Our target is a bacterial HEAT repeat domain-containing protein, or possibly a single domain of it. The site we are looking at is a largely helical surface, where leucines and aromatic rings lie among glutamines and lysines.

Here is the target: MIDNLDQIREVAQKDTFINEITVFVDNLIAQDKTKALYLLKQLFFAPEIHPRVRYMLAQRLGKMGPIQLFQQLLSYFILRKFPDTLSLISALRSFNQPEAVPALVDYYPHASYREQLEIIETLAQVSAPETVEFLSQIFNDQIEYANALEPEQREEIRQNASSALSRKIMRFDSL

And here is our starting design, a minibinder of 72 residues: NELKEKIEEQIEVLEEEKKEVEKSGGSSLEVLAIEMLINLLRQLLAALDDDDPDFFDEDDIFDELELLRSVV

Modelled complex:
Amino acid sequence: MIDNLDQIREVAQKDTFINEITVFVDNLIAQDKTKALYLLKQLFFAPEIHPRVRYMLAQRLGKMGPIQLFQQLLSYFILRKFPDTLSLISALRSFNQPEAVPALVDYYPHASYREQLEIIETLAQVSAPETVEFLSQIFNDQIEYANALEPEQREEIRQNASSALSRKIMRFDSL
Amino acid sequence: NELKEKIEEQIEVLEEEKKEVEKSGGSSLEVLAIEMLINLLRQLLAALDDDDPDFFDEDDIFDELELLRSVV
């Protein structure tokens, strides 16, 4: 059982207790957003934190983080100044800001398969008109990928792009 | 104070990095990213001059500076 901040930092070096860490973090966010933001920033940027834990934390940063944190994360992403790129993309997604779109689109052809799925989900969520165009390019196999993808990965990417487009079109048609 | 000097030093480092990116033909996104970091640091300097303790904490600023150095 995780009872204090120092204990959570130690156990977060492994993903063994990721469910318990998640419960603690979500309770802290509900009780004290300022303290939660401080904790989550410290853990997210700590190099020793397990990538699965960092990925979980990333998804929560946008719920309470100021725009300055978003700008910092976006700058780190563009400059490749943070080694856990997947978690960084997930953090950008949690802020739901259209300003991330140009950088994500620029990176997408060079991204790993997992990063590509995260970018597609980010583009699905963000309200920016250029996202439909880029998702369509992904769906129609019009991207010049820097790295070879297995056929199963290419099909999964196509299906995720299709799903993203459907969700965006449904939002528009229901107006 | 010592914190302001550290922030100003980091801004100088980023200004030099920006010049190198521009000279090497780096992307406009890279230049924008460096400018965003410089602007964030200038906002911190301005907040220190206003002495607004509720806006930010000195410990948070030191943590931000150390984080910036560890990533760069």
């Amino acid at each position: 059982m995780i009872d204090n901040l120092d204990q959570i930092r130690e156990v977060a070096q492994k993903d063994t207790f990721i469910n318990e860490i998640t419960v603690f973090v979500d309770n802290l966010i509900a009780q004290d957003k300022t303290k939660a933001l401080y904790l989550l920033k410290q853990l997210f940027f700590a190099p020793e934190i397990h990538p699965r834990v960092r990925y979980m934390l990333a998804q929560r940063l946008g719920k309470m983080g100021p725009i300055q944190l978003f700008q910092q994360l976006l700058s780190y992403f563009i400059l490749r100044k943070f080694p856990d790129t997947l978690s960084l993309i997930s953090a950008l997604r949690s802020f739901n800001q259209p300003e991330a779109v140009p950088a994500l689109v620029d990176y997408y052809p060079h991204a790993s398969y997992r990063e590509q799925l995260e970018i597609i989900e980010t583009l699905a969520q963000v309200s920016a008109p250029e996202t439909v165009e880029f998702l369509s390019q992904i769906f129609n196999d019009q991207i010049e990928y820097a790295n070879a993808l297995e056929p199963e990965q290419r099909e999964e990417i196509r299906q995720n792009a299709s799903s993203a487009l459907s969700r965006k079109i449904m939002r528009f048609d229901s107006l | 104070n010592e914190l302001k000097e550290k922030i100003e030093e980091q801004i100088e480092v980023l200004e030099e990095e920006k010049k190198e990116v521009e000279k090497s033909g780096g992307s406009s996104l890279e230049v924008l990213a460096i400018e965003m970091l410089i602007n964030l640091l200038r906002q911190l300097l301005a907040a220190l001059d206003d002495d607004d303790p509720d806006f930010f904490d000195e410990d948070d600023i030191f943590d931000e500076l150390e984080l910036l150095r560890s990533v760069v």

At the outset, the binder's second helix lays Ala33, Ile34, Met36 and Leu37 along the target's stretch from Leu74 to Leu79, and sets Leu40 against the target's Gln68, Gln71 and Gln72. Its third helix covers the target's Tyr38, Phe45 and Tyr76, while its first helix offers a salt bridge from Glu17 to the target's Lys81.

Keep in mind that every structure here, and every verdict on binding, is computed rather than measured.

## Trial 1: L40V and E64H

Engineered into the starting design, L40V and E64H loosen predicted binding. Beforehand, the binder's Leu40 rests on the target's glutamines, and its Glu64, in the third helix, forms a salt bridge with the target's Lys41 and a hydrogen bond with Gln72. Valine is shorter than leucine, and histidine lacks the negative charge. But the variant cannot be placed reliably on the target, so we have no new contacts to read, and we cannot divide the blame.

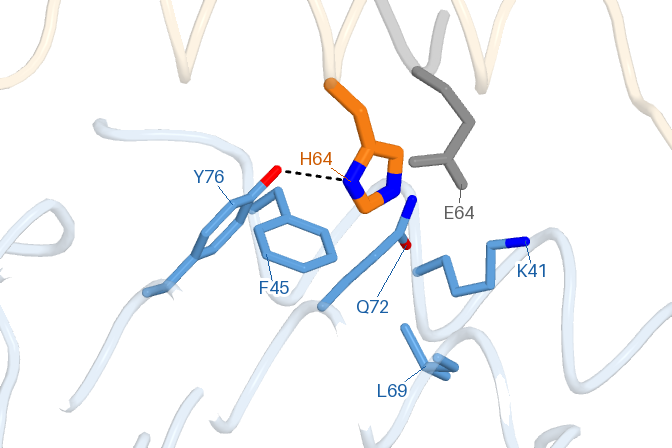
Here is E64H near the target's Lys41, Phe45, Gln72 and Tyr76, with the old side chain gray, the new one orange and target residues blue. Throughout, dashed lines are the polar contacts of just the one model drawn; a bond that most other predictions lack is treated as absent in the text.

## Trial 2: L40I and L68A

With L40I and L68A, modelled binding suffers. Isoleucine changes the shape presented to the target's glutamines, while alanine removes most of a third-helix side chain that leans on the target's Tyr76. Again no trustworthy arrangement of the complex emerges, and either mutation could be responsible. We keep the starting design.

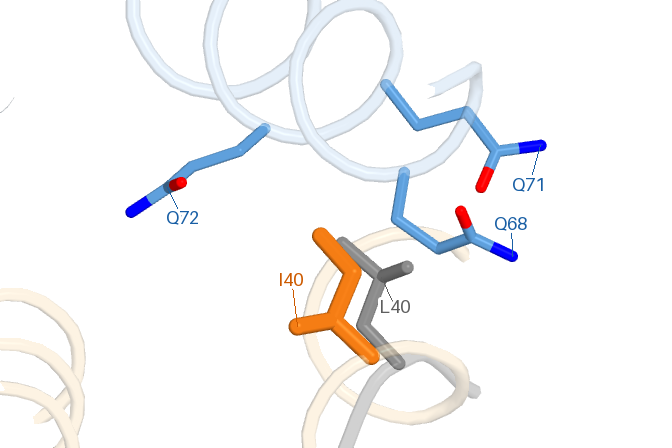
L40I is shown beside the target's Gln68, Gln71 and Gln72.

## Trial 3: L67N and L68I

The predicted affinity of the variant carrying L67N and L68I comes out ahead of the starting design. In the binder's third helix, Leu67 lies against the target's Phe45. Asn67 keeps that contact and adds hydrogen bonds to the target's Gln72 and Tyr76. Next door, the binder's Ile68 only grazes those same residues, where Leu68 sat firmly against Tyr76. Some contacts disappear elsewhere, including the salt bridge to the target's Lys81.

A plausible reading is that this partly aromatic, partly polar spot suits an amide, although the mutations are not tested apart. We carry both forward.

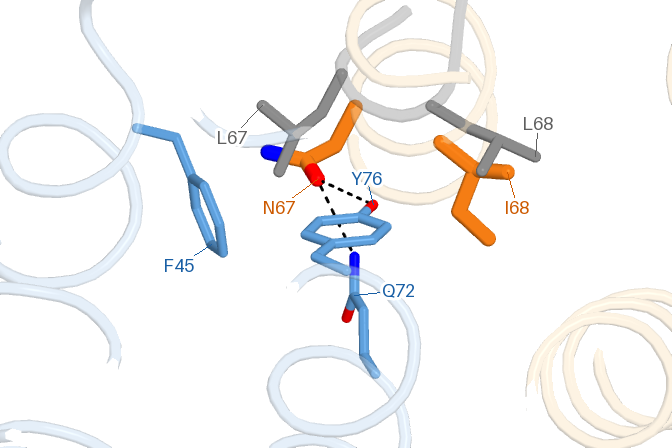
L67N and L68I appear with the target's Phe45, Gln72 and Tyr76.

## Trial 4: I34G

Introduced into the best design so far, I34G weakens computed binding. The binder's Ile34, in the second helix, touches the target's Leu79, whereas glycine makes no lasting contact. The backbone hydrogen bond from the binder's Ala33 to the target's Ser75 also goes, though the binder's Asp63 gains one to the target's Tyr38. The cost probably comes from lost hydrophobic packing, or from glycine's tendency to destabilize a helix. Isoleucine stays.

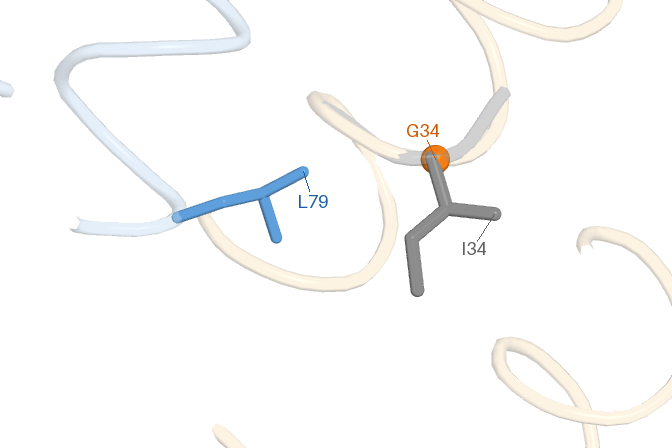
I34G is drawn next to the target's Leu79.

## Trial 5: E5R

As for E5R, predicted binding is essentially unaffected. This position in the binder's first helix has no steady partner on the target as either glutamate or arginine, which is presumably why even a charge reversal passes unnoticed. We leave it behind.

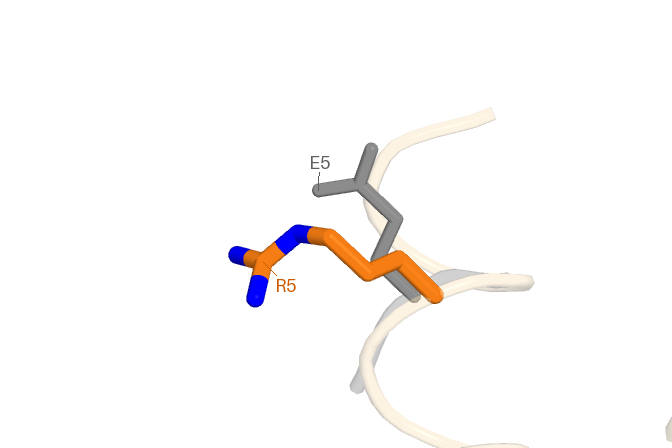
E5R is shown with no target residue close enough to draw.

## Trial 6: Q43H

Set against the best design so far, the Q43H variant comes out ahead in computed affinity. Gln43, in the binder's second helix, only brushes the target's Gln68, but histidine settles against it, perhaps because a flat ring offers a broader, more rigid surface.

The binder's nearby loop engages as well. Its Pro53 makes a backbone hydrogen bond to the target's Thr34, its Phe56 meets that same threonine, and its Asp54 reaches the target's Pro66. The hydrogen bond to the target's Ser75 is lost, so that bond seems dispensable. We keep His43.

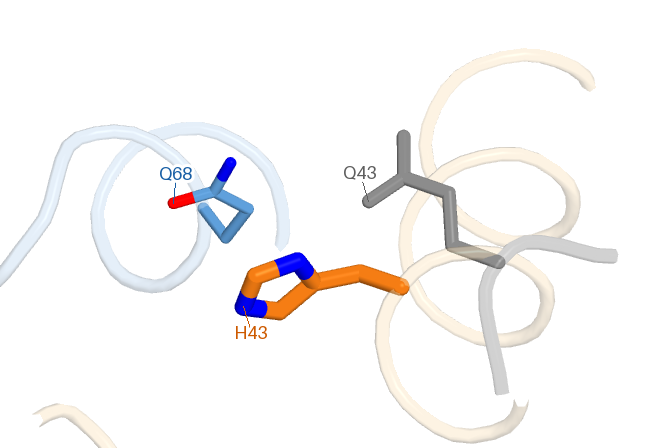
Q43H appears alongside the target's Gln68.

## Trial 7: E30A and D63E

Built into the best design so far, E30A and D63E loosen predicted binding sharply. The binder's Glu30, in the second helix, skims the target's Ile78 and Leu79, and alanine still skims Ile78. More changes in the third helix, where the binder's Asp63 lies against the target's Tyr38 and hydrogen bonds to it. Glu63 gives this up for a faint touch on the target's Gln42. The binder also loses loop contacts with the target's Thr34 and Lys35, and the salt bridge from its Asp60 to the target's Lys41.

Glutamate's extra carbon may put the same charge in an unhelpful place, but we cannot clear E30A. Neither is kept.

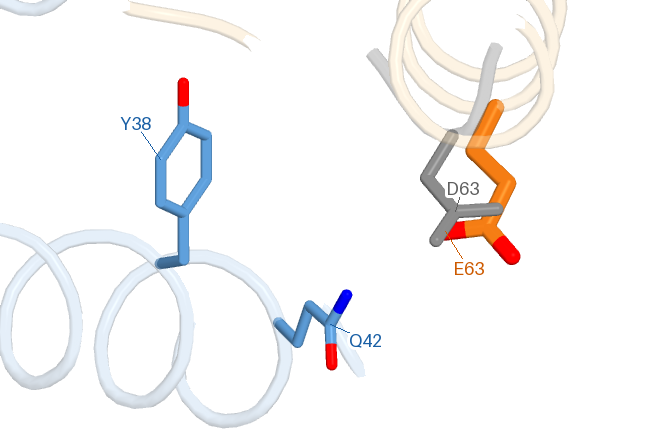
D63E is shown with the target's Tyr38 and Gln42.

## Trial 8: E64N

On the matter of E64N, modelled binding is about the same. The binder's Glu64 has a salt bridge to the target's Lys41 and a hydrogen bond to Gln72, and the shorter, neutral asparagine hardly reaches either. Meanwhile the binder's Asn67 regains its hydrogen bond to Gln72, which has lapsed in the best design so far, and this may compensate. So a salt bridge can look important and still be replaceable. With nothing gained, we stay with Glu64.

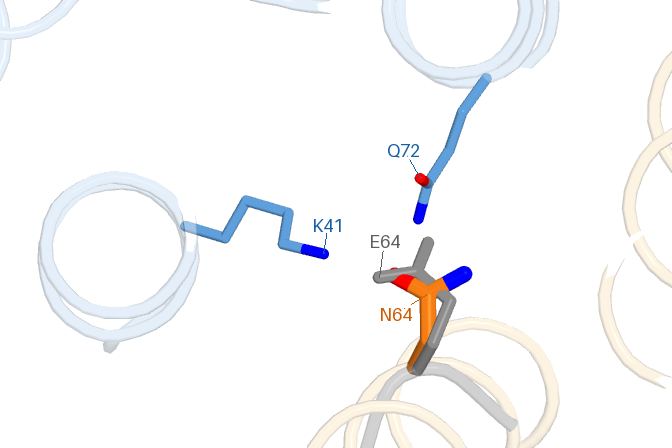
E64N is drawn with the target's Lys41 and Gln72.

## Trial 9: F56M

The expected affinity of the F56M variant falls behind the best design so far. Phe56, in the binder's loop, rests on the target's Thr34 and Lys35, while methionine finds no stable hold. The binder's His43, Pro53 and Asp54 lose contacts too, although its Asn67 again bonds to the target's Gln72. This suggests that the ring anchors the loop in a way that a flexible hydrophobic chain cannot. We retain phenylalanine.

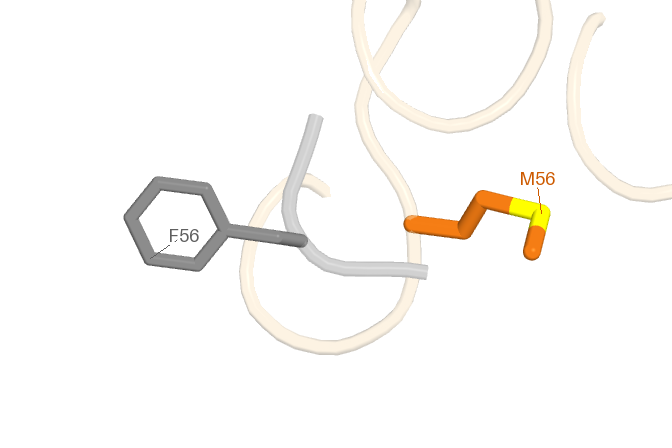
F56M is shown with the old binder laid onto the new pose and no target residue near enough to draw.

## Trial 10: M36L and F56E

Together, M36L and F56E greatly weaken computed binding. In the binder's second helix, Leu36 meets the target's Gln71, Leu74 and Ser75 just as methionine does. In the loop, Glu56 loses the ring's hold on the target's Thr34 and Lys35. The neighbouring loop contacts go with it, as does the salt bridge from the binder's Asp60 to the target's Lys41. The contacts point toward F56E, though they cannot prove that M36L is harmless. We drop both.

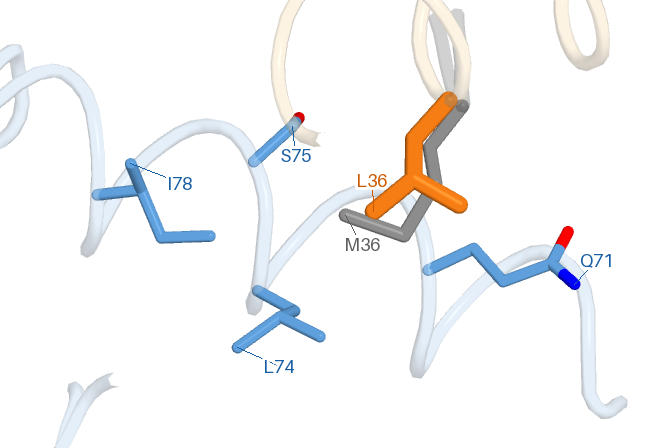
M36L appears among the target's Gln71, Leu74, Ser75 and Ile78.

## Trial 11: L40V

With L40V alone, predicted binding improves by a wide margin. By this stage the binder's Leu40 rests only on the target's Gln72. Valine nestles against Gln68, Gln71 and Gln72, and the binder's Asn39 gains a hydrogen bond to Gln71. The smaller side chain may let the helix sit more snugly against the glutamines.

You will remember this mutation from the losing pair in trial 1. The difference could lie in E64H, or in the mutations adopted since, so a loss for a pair need not condemn each member. Val40 joins the best design so far.

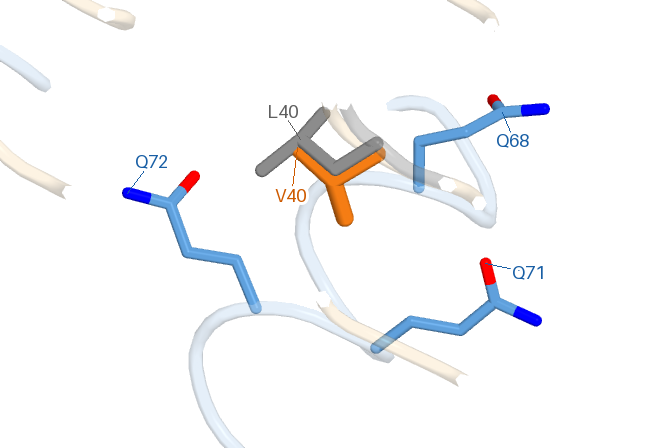
L40V is drawn with the target's Gln68, Gln71 and Gln72.

## Trial 12: L32Y

The modelled affinity of the L32Y variant comes out even with the best design so far. Leu32, in the binder's second helix, has no regular contact with the target. Tyrosine reaches the target's Leu74, Ile78 and Glu99, but apparently too lightly to matter, and we do not adopt it.

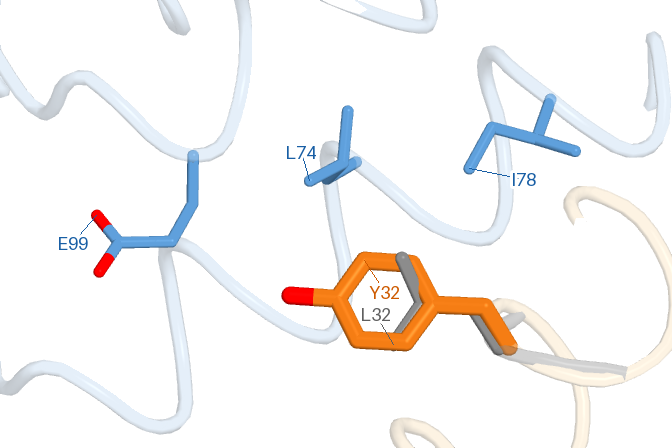
L32Y is shown near the target's Leu74, Ile78 and Glu99.

## Trial 13: D50A and F56M

Engineered into the best design so far, D50A and F56M loosen predicted binding. Both lie in the binder's loop, where position 50 has no steady target contact before or after. Phe56 now sits against the target's Thr34, Lys35 and Tyr38, and methionine holds none of them. The binder's Pro53 and Asp54 come away and its Asp60 loses its salt bridge, even as its Asn67 bonds to the target's Gln72. Given trial 9, F56M could well explain the loss by itself. Neither mutation stays.

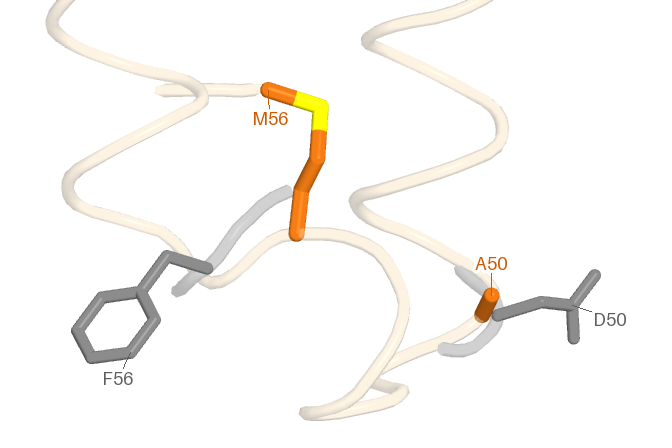
F56M and D50A are shown with the old binder laid onto the new pose and no target residue within drawing range.

## Trial 14: N1D

When we turn to N1D, computed binding is practically unchanged. The binder's first residue makes no persistent contact with the target in either form, so the added charge probably has little to act on. We keep asparagine.

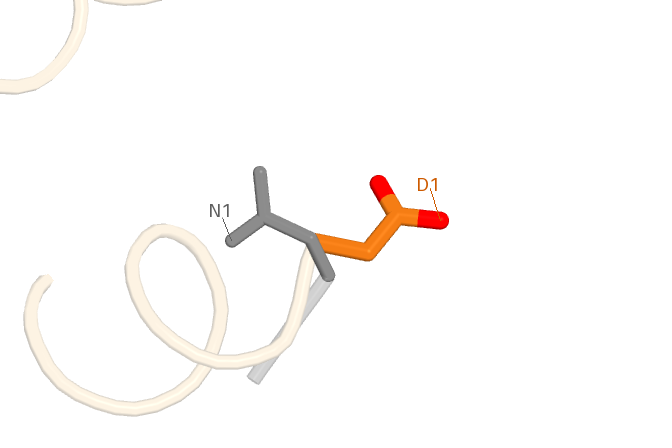
N1D appears without target residues, since none is close enough to draw.

## Trial 15: E30V

In predicted affinity, the E30V variant is level with the best design so far. At this second-helix position, glutamate and valine alike only graze the target's Ile78 and Leu79. A hydrophobic side chain might seem the better match for such neighbours, but it packs no more closely. Glu30 remains, although its charge appears unnecessary, which adds to our suspicion of D63E in trial 7.

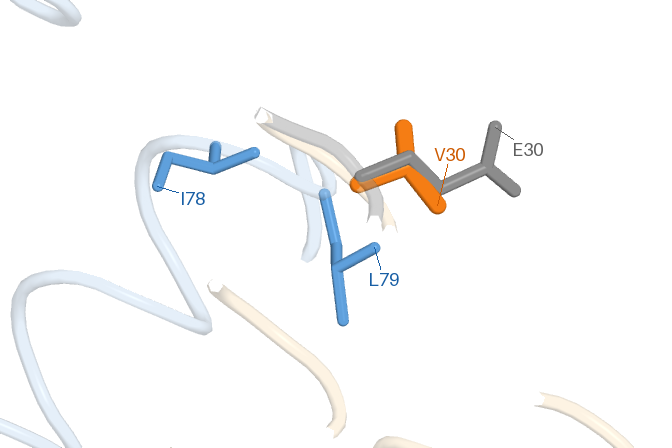
E30V is drawn beside the target's Ile78 and Leu79.

## Trial 16: F56M

Placed alone in the best design so far, which now carries Val40, F56M weakens modelled binding. The ring's contacts with the target's Thr34, Lys35 and Tyr38 give way to a glancing touch on Lys41. The binder's Pro53 loses its backbone hydrogen bond, and its Asn39 and Val40 both let go of the target's Gln71. A change in the loop thus seems to disturb the seating of the second helix too. Phe56 stays.

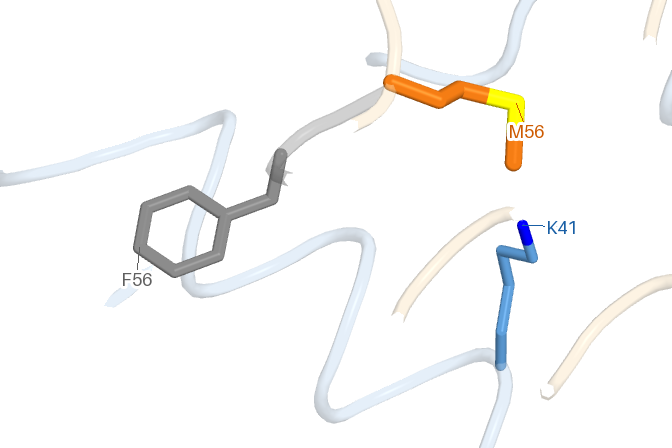
F56M is shown with the target's Lys41, the old binder laid onto the new pose.

## The final design

The best design overall is the one from trial 11, carrying L40V, Q43H, L67N and L68I. It is predicted to bind far better than the start, and its interface is modelled with confidence.

Here is its sequence: NELKEKIEEQIEVLEEEKKEVEKSGGSSLEVLAIEMLINVLRHLLAALDDDDPDFFDEDDIFDELENIRSVV

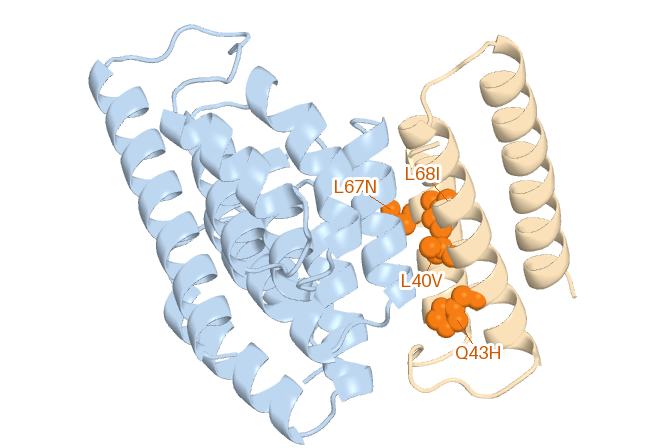
The whole final complex has the target in pale blue and the binder in pale orange, with side chains that differ from the start as orange spheres.

So what does this target want from a binder? Along the binder's second helix, the predictions favor a hydrophobic face, with Leu29, Ala33, Met36 and Leu37 covering the region around the target's Leu74 to Leu79. Against the target's glutamines, they favor a compact valine at binder position 40, flanked by a hydrogen-bonding Asn39 and a histidine ring at 43.

In the binder's loop, they favor phenylalanine at 56, lying against the target's Thr34, Lys35 and Tyr38. In the third helix they favor a more polar face: Asp60 paired with the target's Lys41, Asp63 bonded to the target's Tyr38 and Gln42, and Asn67, adopted along with Ile68, meeting the target's Phe45 and Tyr76.

The substitutions tried singly at binder positions 1, 5, 30, 32 and 64 make little predicted difference. What the predictions discourage is glycine at 34, probably a longer acid at 63, and, most consistently, giving up the aromatic ring at 56.